# Reworking a Minibinder Against Phosphoribosyl-ATP Pyrophosphatase

The target is the bacterial enzyme phosphoribosyl-ATP pyrophosphatase.

Target sequence: MKIMQFLDQLSKVIEDRRDNPREGSYTCYLFASGEDEILKKIGEEAVEVILAAKGQGHQRIVEEVSDLLYHVLVLLSLKRVNLDEIEEELRRRHGK

Starting binder sequence: SPPLSEAEFDRMLDLAVAEIDSEDATEVDYFVIELLLRKLIRAARTRRQRRAARRAARRAIRALERRGAPEFVRRIRRLLR

Co-folded model of the target and the binder:
């Protein structure tokens, strides 16, 4: 499965958690806590990526980047930014 | 970055158990389960916290075995060494 297809599937589930809150969901907890908590998690995961890159090894980099991406997708959902907009922006820079 | 406070650890632990116990879990939920367990195991500082995190991980293994998710079972077993 292509990475963009999986990220799109993930984003759709995240949107469902945003729109249909339920008990016992970490993602629903993030939305209920609000923007500051989501931003805090992004910052924490970004530091973990740096630490992994500086000496924790290949697999730790994969894990921490994945965790960061997850929380970024939660932020995008909160802000109603579609993943297609990110793809378009990256493609535009490549064409220039 | 500062470690998780005792309250933050306990909150994350409760969320992890709730995710594990969810009857309608999907592959995205398995991703979240692994994410939470990894953070709990790495954040644990006391004997009580380490035992609680490892117990939650074993609970997840049993749940994921019942659900037929062997790749996630292997990933969580690796967290336990």
């Amino acid at each position: 499965m292509k990475i963009m297809q999986f990220l799109d599937q993930l984003s759709k589930v995240i949107e469902d958690r945003r729109d249909n809150p339920r008990e016992g969901s970490y993602t629903c907890y993030l939305f209920a806590s609000g923007e500051d908590e989501i931003l805090k998690k992004i910052g924490e995961e970004a530091v973990e990526v740096i630490l992994a890159a500086k000496g924790q090894g290949h697999q730790r980099i994969v894990e921490e980047v994945s965790d960061l991406l997850y929380h970024v997708l939660v932020l995008l959902s909160l802000k109603r930014v579609n993943l297609d907009e990110i793809e378009e922006e990256l493609r535009r820079r490549h064409g220039k | 970055s500062p470690p998780l406070s005792e309250a933050e650890f306990d909150r994350m632990l409760d969320l992890a158990v709730a995710e594990i116990d969810s009857e309608d879990a999907t592959e995205v939920d398995y991703f979240v389960i692994e994410l939470l367990l990894r953070k709990l195991i790495r954040a644990a500082r006391t004997r009580r916290q380490r035992r609680a995190a490892r117990r939650a991980a074993r609970r997840a293994i049993r749940a994921l075995e019942r659900r037929g998710a062997p790749e996630f079972v292997r990933r969580i077993r690796r967290l336990l060494r």

Everything below is computed, not measured: a model predicted the complexes, and the changes in binding were scored from those predictions.

## 1. Glutamate 8 to phenylalanine, with leucine 36 to tyrosine

Predicted binding verdict for glutamate 8 to phenylalanine plus leucine 36 to tyrosine in the binder: much worse. The starting design remained the parent. There, Glu8 in helix 1 formed a salt bridge with the target's Lys40, and Leu36 in helix 2 packed against the target's Tyr26. In the mutant, neither new side chain was placed with confidence. Phenylalanine has no charge to offer Lys40, which may have contributed, but the pair could not be separated here.

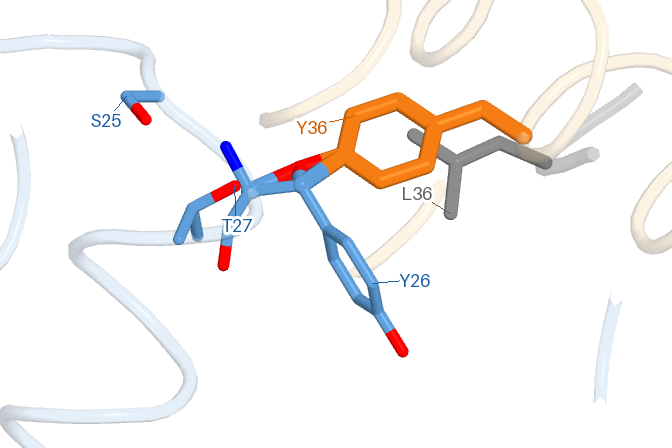
Leucine 36 to tyrosine in the binder, with the old side chain gray, the new one orange, and the target's Ser25, Tyr26 and Thr27 blue. Dashes in these pictures mark polar contacts in a single prediction; a bond that most other predictions lack is treated as absent in the text.

## 2. Alanine 18 to tyrosine

With alanine 18 to tyrosine, predicted binding came out weaker than for the parent, which was kept. Ala18, in helix 1, rested against the target's Gly24. The tyrosine side chain touched Gly24 and Glu23 and hydrogen-bonded to the backbone of Glu23, while the binder's Leu15 also came to pack on Gly24. These added contacts do not explain the loss; the cost of fitting a much larger side chain there is one possibility.

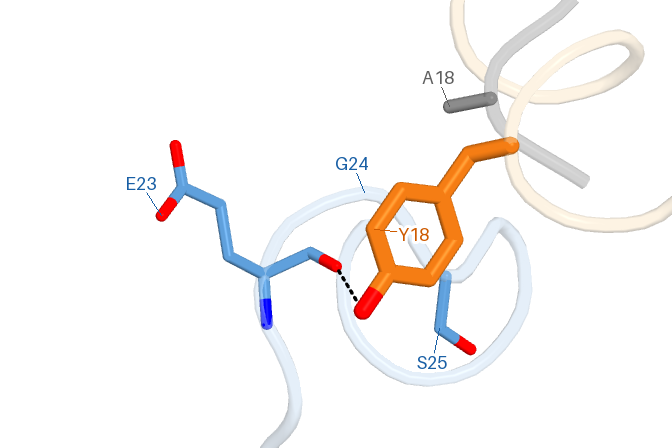
Alanine 18 to tyrosine in the binder, beside the target's Glu23, Gly24 and Ser25.

## 3. Glutamate 8 to aspartate, with phenylalanine 31 to tyrosine

The modelled affinity of the mutant carrying glutamate 8 to aspartate and phenylalanine 31 to tyrosine decreased sharply, so the parent stood. Asp8 kept the negative charge but lost the salt bridge to the target's Lys40, perhaps because its side chain is shorter. In helix 2, Tyr31 still packed on the target's Ser66 and Tyr70, as Phe31 had, and gained hydrogen bonds to Asp67 and to the backbone of Ser66 and Asp67. Those gains did not rescue the pair, and neither substitution can be blamed alone.

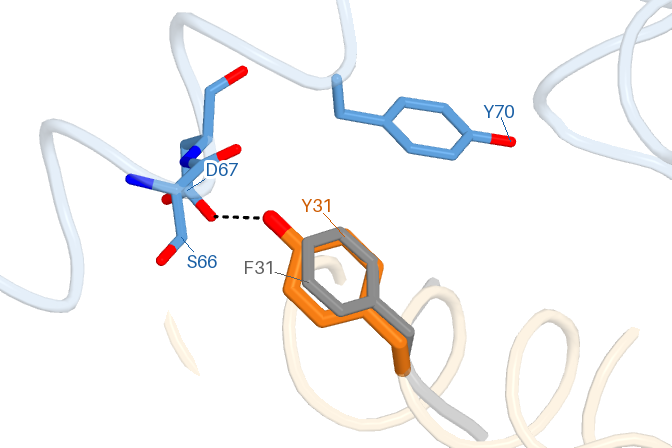
Phenylalanine 31 to tyrosine in the binder, facing the target's Ser66, Asp67 and Tyr70.

## 4. Lysine 39 to tyrosine

Per the model, binding after lysine 39 to tyrosine moved far downward relative to the parent, which was retained. Lys39, in helix 2, formed salt bridges with three acidic target residues: Glu45, Glu64 and Asp67. Tyrosine had no confident placement. The likely reason is charge: a neutral ring cannot replace a positive group among several negative ones.

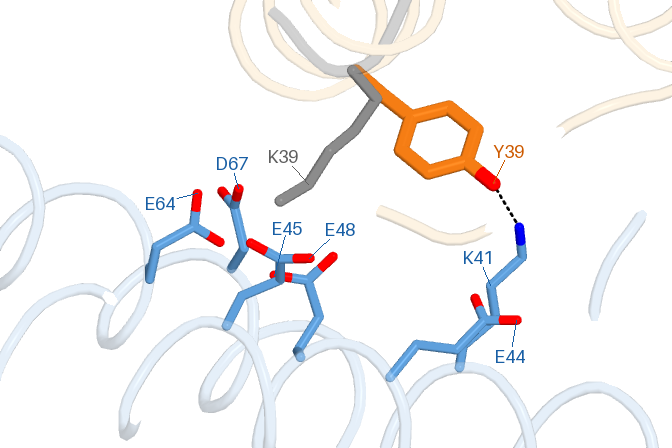
Lysine 39 to tyrosine in the binder, among the target's Lys41, Glu44, Glu45, Glu48, Glu64 and Asp67.

## 5. Arginine 78 to lysine

Predicted binding verdict for arginine 78 to lysine in the binder: steady. The parent was left unchanged. Residue 78 lies in helix 4 and made no lasting contact with the target as either arginine or lysine. The substitution also preserved the positive charge, so little change would be expected.

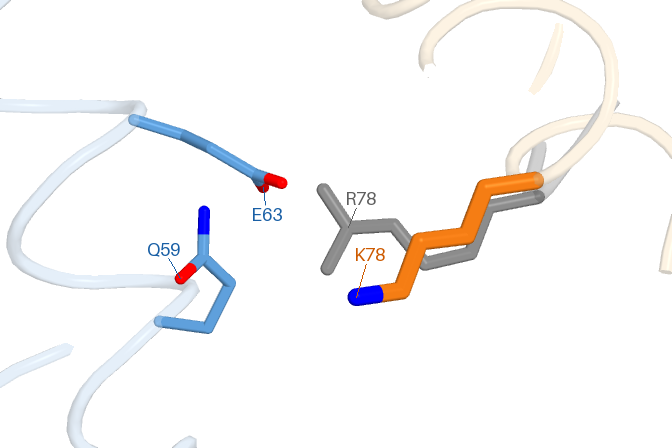
Arginine 78 to lysine in the binder, with the target's Gln59 and Glu63 nearby.

## 6. Leucine 36 to tyrosine

With leucine 36 to tyrosine alone, predicted binding came out far weaker than for the parent, which was kept. This mutant isolated one half of the first pair and showed that the tyrosine was enough for a large predicted loss. Leu36 had packed on the target's Tyr26; its replacement had no confident position. The space may simply suit leucine better than a bulky ring.

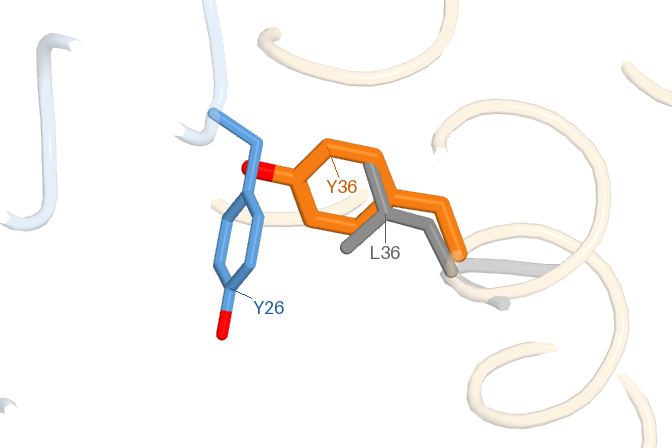
Leucine 36 to tyrosine in the binder, next to the target's Tyr26.

## 7. Phenylalanine 31 to isoleucine, with arginine 75 to asparagine

The computed affinity of the mutant with phenylalanine 31 to isoleucine and arginine 75 to asparagine decreased, and the parent was not replaced. Phe31 had packed on the target's Ser66 and Tyr70. Ile31 made only slight contact with Phe6, Leu10 and Tyr70, plausibly because it lacks the broad aromatic face. Residue 75, in helix 4, had no steady contact before or after, though the pairing leaves its share untested.

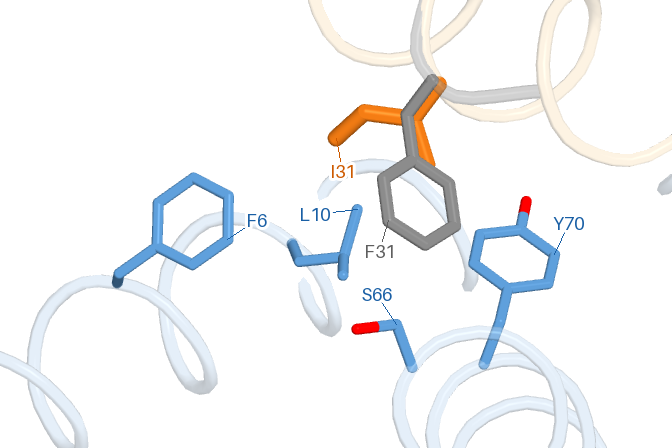
Phenylalanine 31 to isoleucine in the binder, near the target's Phe6, Leu10, Ser66 and Tyr70.

## 8. Leucine 35 to methionine

Per the model, binding after leucine 35 to methionine moved upward relative to the parent, and this mutant became the new parent. Leu35, in helix 2, had packed on the target's Asp67, Tyr70 and His71. Met35 kept Asp67 and His71 and reached Tyr26, while its contact with Tyr70 dropped out. Methionine's longer, more flexible side chain may have suited this mixed surface.

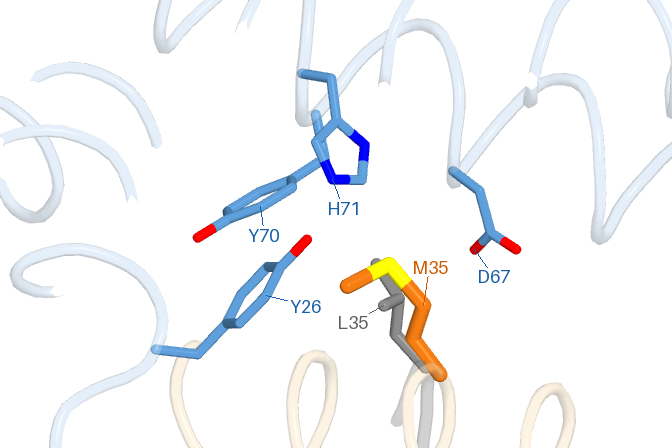
Leucine 35 to methionine in the binder, among the target's Tyr26, Asp67, Tyr70 and His71.

## 9. Valine 32 to alanine, with arginine 38 to lysine

Predicted binding verdict for valine 32 to alanine plus arginine 38 to lysine in the binder: much worse. The parent with Met35 was kept. Both residues are in helix 2. Val32 had packed on the target's Tyr26 and Tyr70; the smaller alanine kept only Tyr26. Arg38 had packed on Glu63 and paired with Glu63 and Asp67, whereas Lys38 paired with Glu64 and Asp67. Lost nonpolar surface at 32 is a plausible factor, but the substitutions were not tested apart.

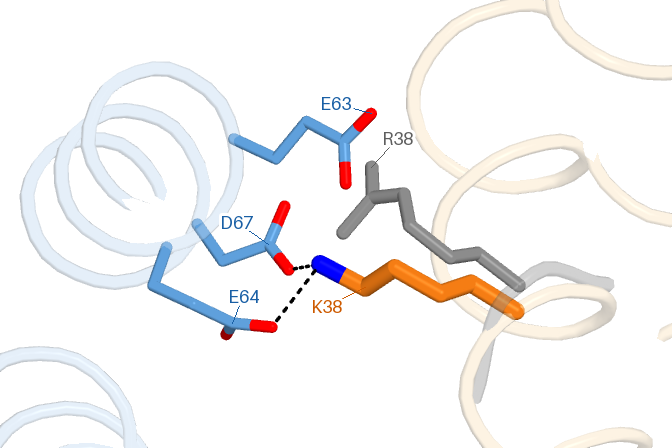
Arginine 38 to lysine in the binder, facing the target's Glu63, Glu64 and Asp67.

## 10. Arginine 11 to leucine, with leucine 15 to methionine

With arginine 11 to leucine and leucine 15 to methionine, predicted binding came out weaker than for the parent, which stayed in place. Both positions lie in helix 1. Residue 11 packed on the target's Tyr29 before and after, and residue 15 packed on Tyr26 and Tyr29 before and after. The contacts therefore do not explain the decline.

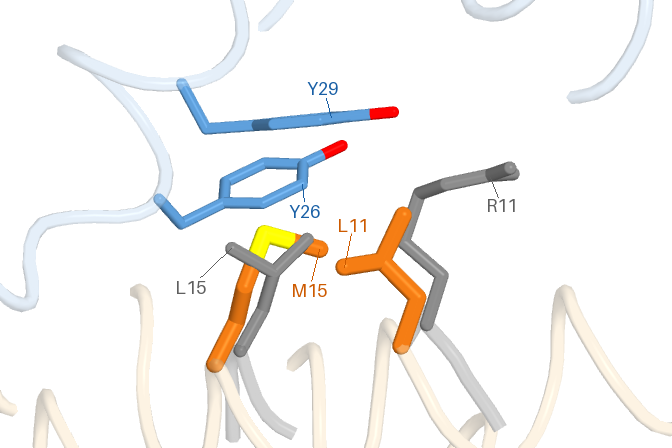
Arginine 11 to leucine and leucine 15 to methionine in the binder, against the target's Tyr26 and Tyr29.

## 11. Alanine 18 to arginine, with lysine 39 to phenylalanine

The modelled affinity of the mutant with alanine 18 to arginine and lysine 39 to phenylalanine decreased sharply, and the parent was retained. Ala18 had packed on the target's Gly24, and Lys39 had bridged Glu45, Glu64 and Asp67. Neither replacement was confidently placed. Phenylalanine, like the tyrosine tried earlier at 39, removed the positive charge, a likely contributor; the effect of Arg18 remains unresolved.

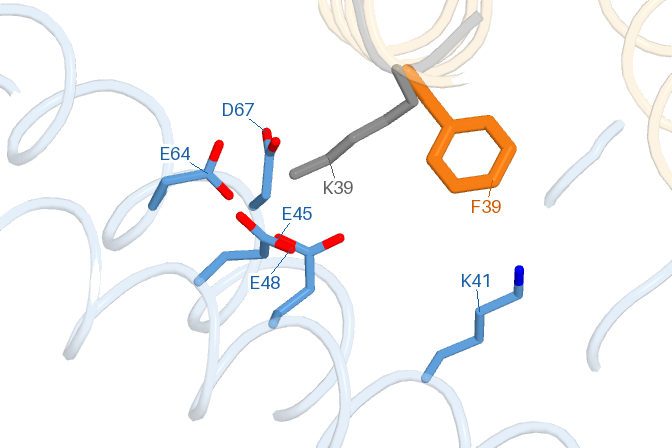
Lysine 39 to phenylalanine in the binder, among the target's Lys41, Glu45, Glu48, Glu64 and Asp67.

## 12. Leucine 15 to asparagine

Per the model, binding after leucine 15 to asparagine moved downward relative to the parent, which was kept. Leu15 had packed on the target's Tyr26 and Tyr29; Asn15 touched Gly24 instead. Elsewhere, Glu8 lost its salt bridge to Lys40 and Arg11 its packing on Tyr29, while the binder's Ser1 exchanged a hydrogen bond to Glu48 for one to Lys40. A polar side chain was probably a poor substitute for leucine beside two aromatic rings.

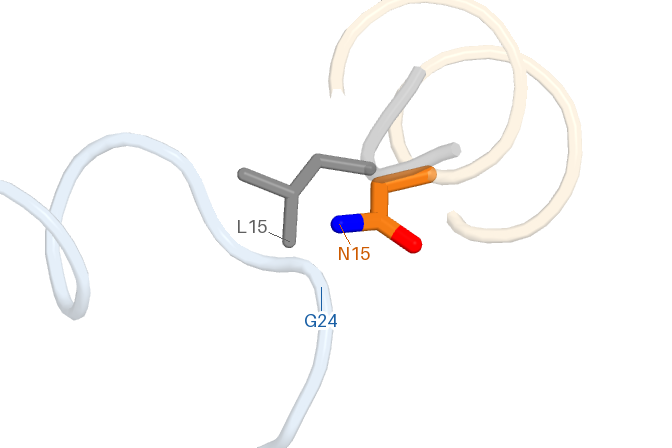
Leucine 15 to asparagine in the binder, near the target's Gly24, with the old binder laid onto the new pose.

## 13. Arginine 11 to leucine, with aspartate 29 to lysine

Predicted binding verdict for arginine 11 to leucine plus aspartate 29 to lysine in the binder: much worse. The parent did not change. Arg11 had packed on the target's Tyr29, and Asp29, in helix 2, had formed salt bridges with Arg17 and Arg22. Neither new side chain had a confident position. Lysine at 29 would set positive charge against positive charge, a probable handicap, though the paired design does not prove it.

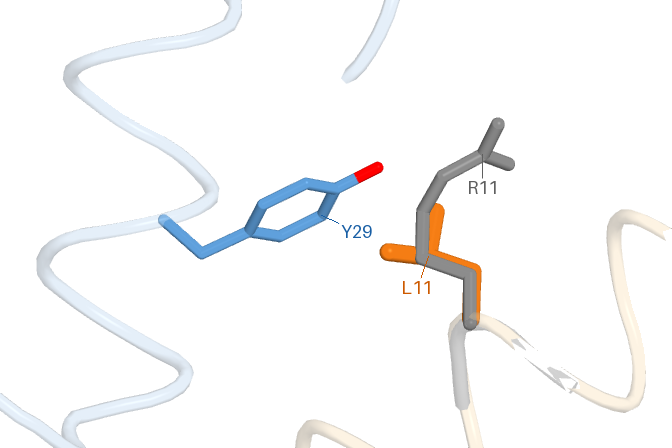
Arginine 11 to leucine in the binder, near the target's Tyr29, with the variant laid onto the earlier design's pose.

## 14. Leucine 4 to methionine, with valine 32 to isoleucine

With leucine 4 to methionine and valine 32 to isoleucine, predicted binding came out stronger than for the parent, and both substitutions were carried forward. Residue 4, in a loop, had no steady target contact in either form. Ile32 packed on the target's Tyr26 and Tyr70, just as Val32 had. Isoleucine's slightly larger nonpolar surface may have helped, but the pair leaves the credit unassigned.

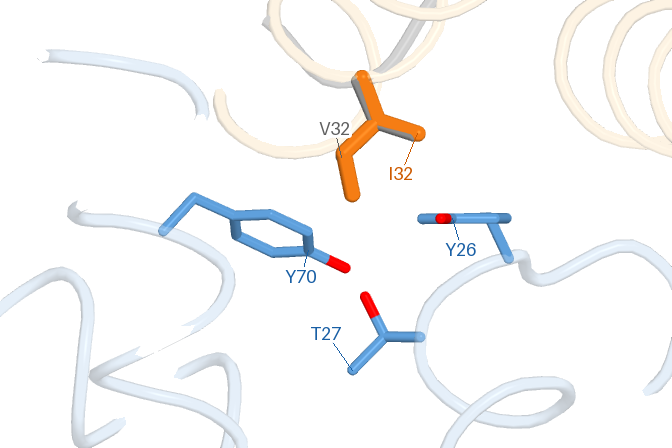
Valine 32 to isoleucine in the binder, beside the target's Tyr26, Thr27 and Tyr70.

## 15. Isoleucine 61 to valine

The computed affinity of the isoleucine 61 to valine mutant was maintained, and the parent stayed as it was. Residue 61, in helix 3, had no steady contact with the target before or after. A small trim between similar nonpolar side chains, away from the interface, gave little reason for binding to shift.

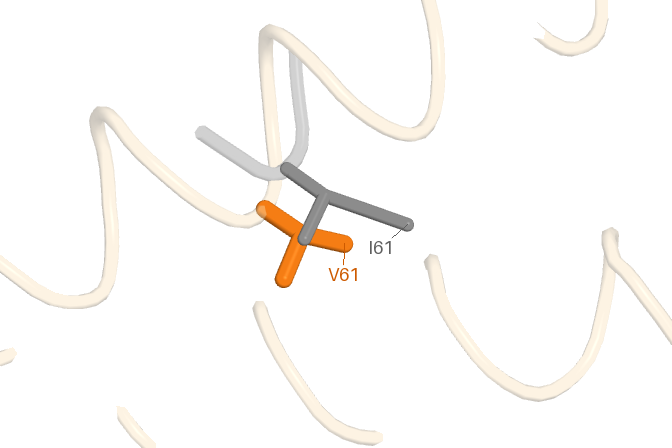
Isoleucine 61 to valine in the binder, with no target residue close enough to be drawn.

## 16. Leucine 36 to phenylalanine

Per the model, binding after leucine 36 to phenylalanine moved far downward relative to the parent, which was kept. Phe36 still packed on the target's Tyr26, as Leu36 had, but Glu8 lost its salt bridge with Lys40. As with tyrosine here, the bulk of an aromatic ring is a plausible culprit; the missing hydroxyl made no evident difference.

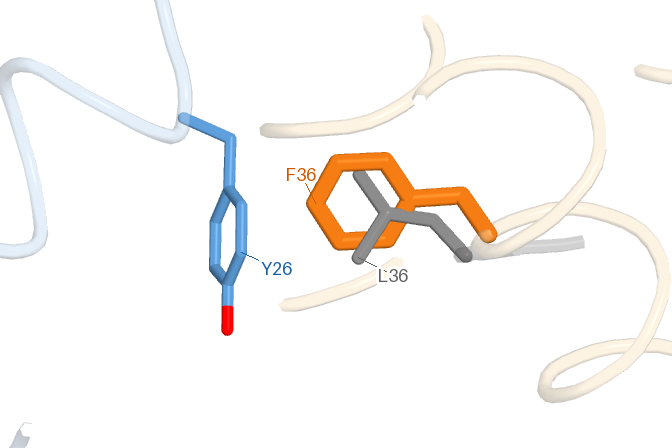
Leucine 36 to phenylalanine in the binder, against the target's Tyr26.

## The final design

The best design was the parent left standing after the last mutant. It carried leucine 4 to methionine, valine 32 to isoleucine and leucine 35 to methionine, and its predicted binding was far stronger than the starting design's.

Final binder sequence: SPPMSEAEFDRMLDLAVAEIDSEDATEVDYFIIEMLLRKLIRAARTRRQRRAARRAARRAIRALERRGAPEFVRRIRRLLR

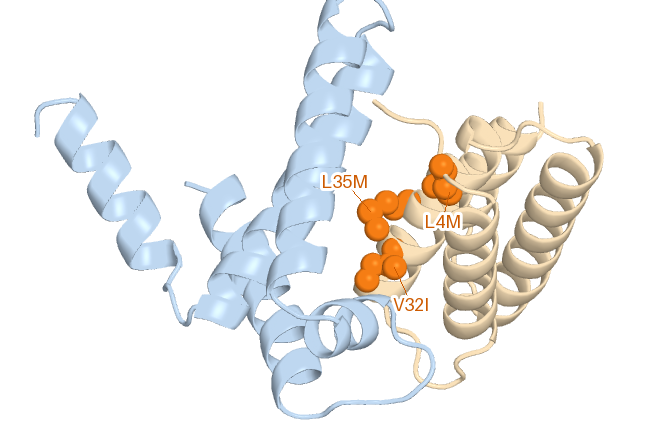
The whole final complex, with the target pale blue, the binder pale orange, and the side chains that differ from the start shown as orange spheres.

## What this target wants from a binder

The predictions favor a nonpolar core on helix 2, set against the target's Tyr26 and Tyr70. Leucine suits position 36, where both aromatic rings brought large predicted losses. Methionine is preferred to leucine at 35. Isoleucine looks good at 32, though it arrived with a second substitution. Phenylalanine remains the best choice seen at 31, but both alternatives there were tested in pairs.

On helix 1, position 15 favors leucine over asparagine facing Tyr26 and Tyr29; methionine there was tried only alongside a change at 11. Position 18 favors small alanine over tyrosine beside Gly24.

Charge should complement the target. Lysine at 39 answers Glu45, Glu64 and Asp67, and neutral rings there are best avoided. Glutamate at 8 facing Lys40, aspartate at 29 facing Arg17 and Arg22, and arginine at 38 near Glu63 and Asp67 all look worth keeping, although their replacements were tested only in combination. Arginine 11 also merits caution: leucine there appeared in two weaker pairs, never alone.

Finally, more contacts did not guarantee better predicted binding, as tyrosine at 18 showed, and conservative changes at 61 and 78, away from the interface, made little difference.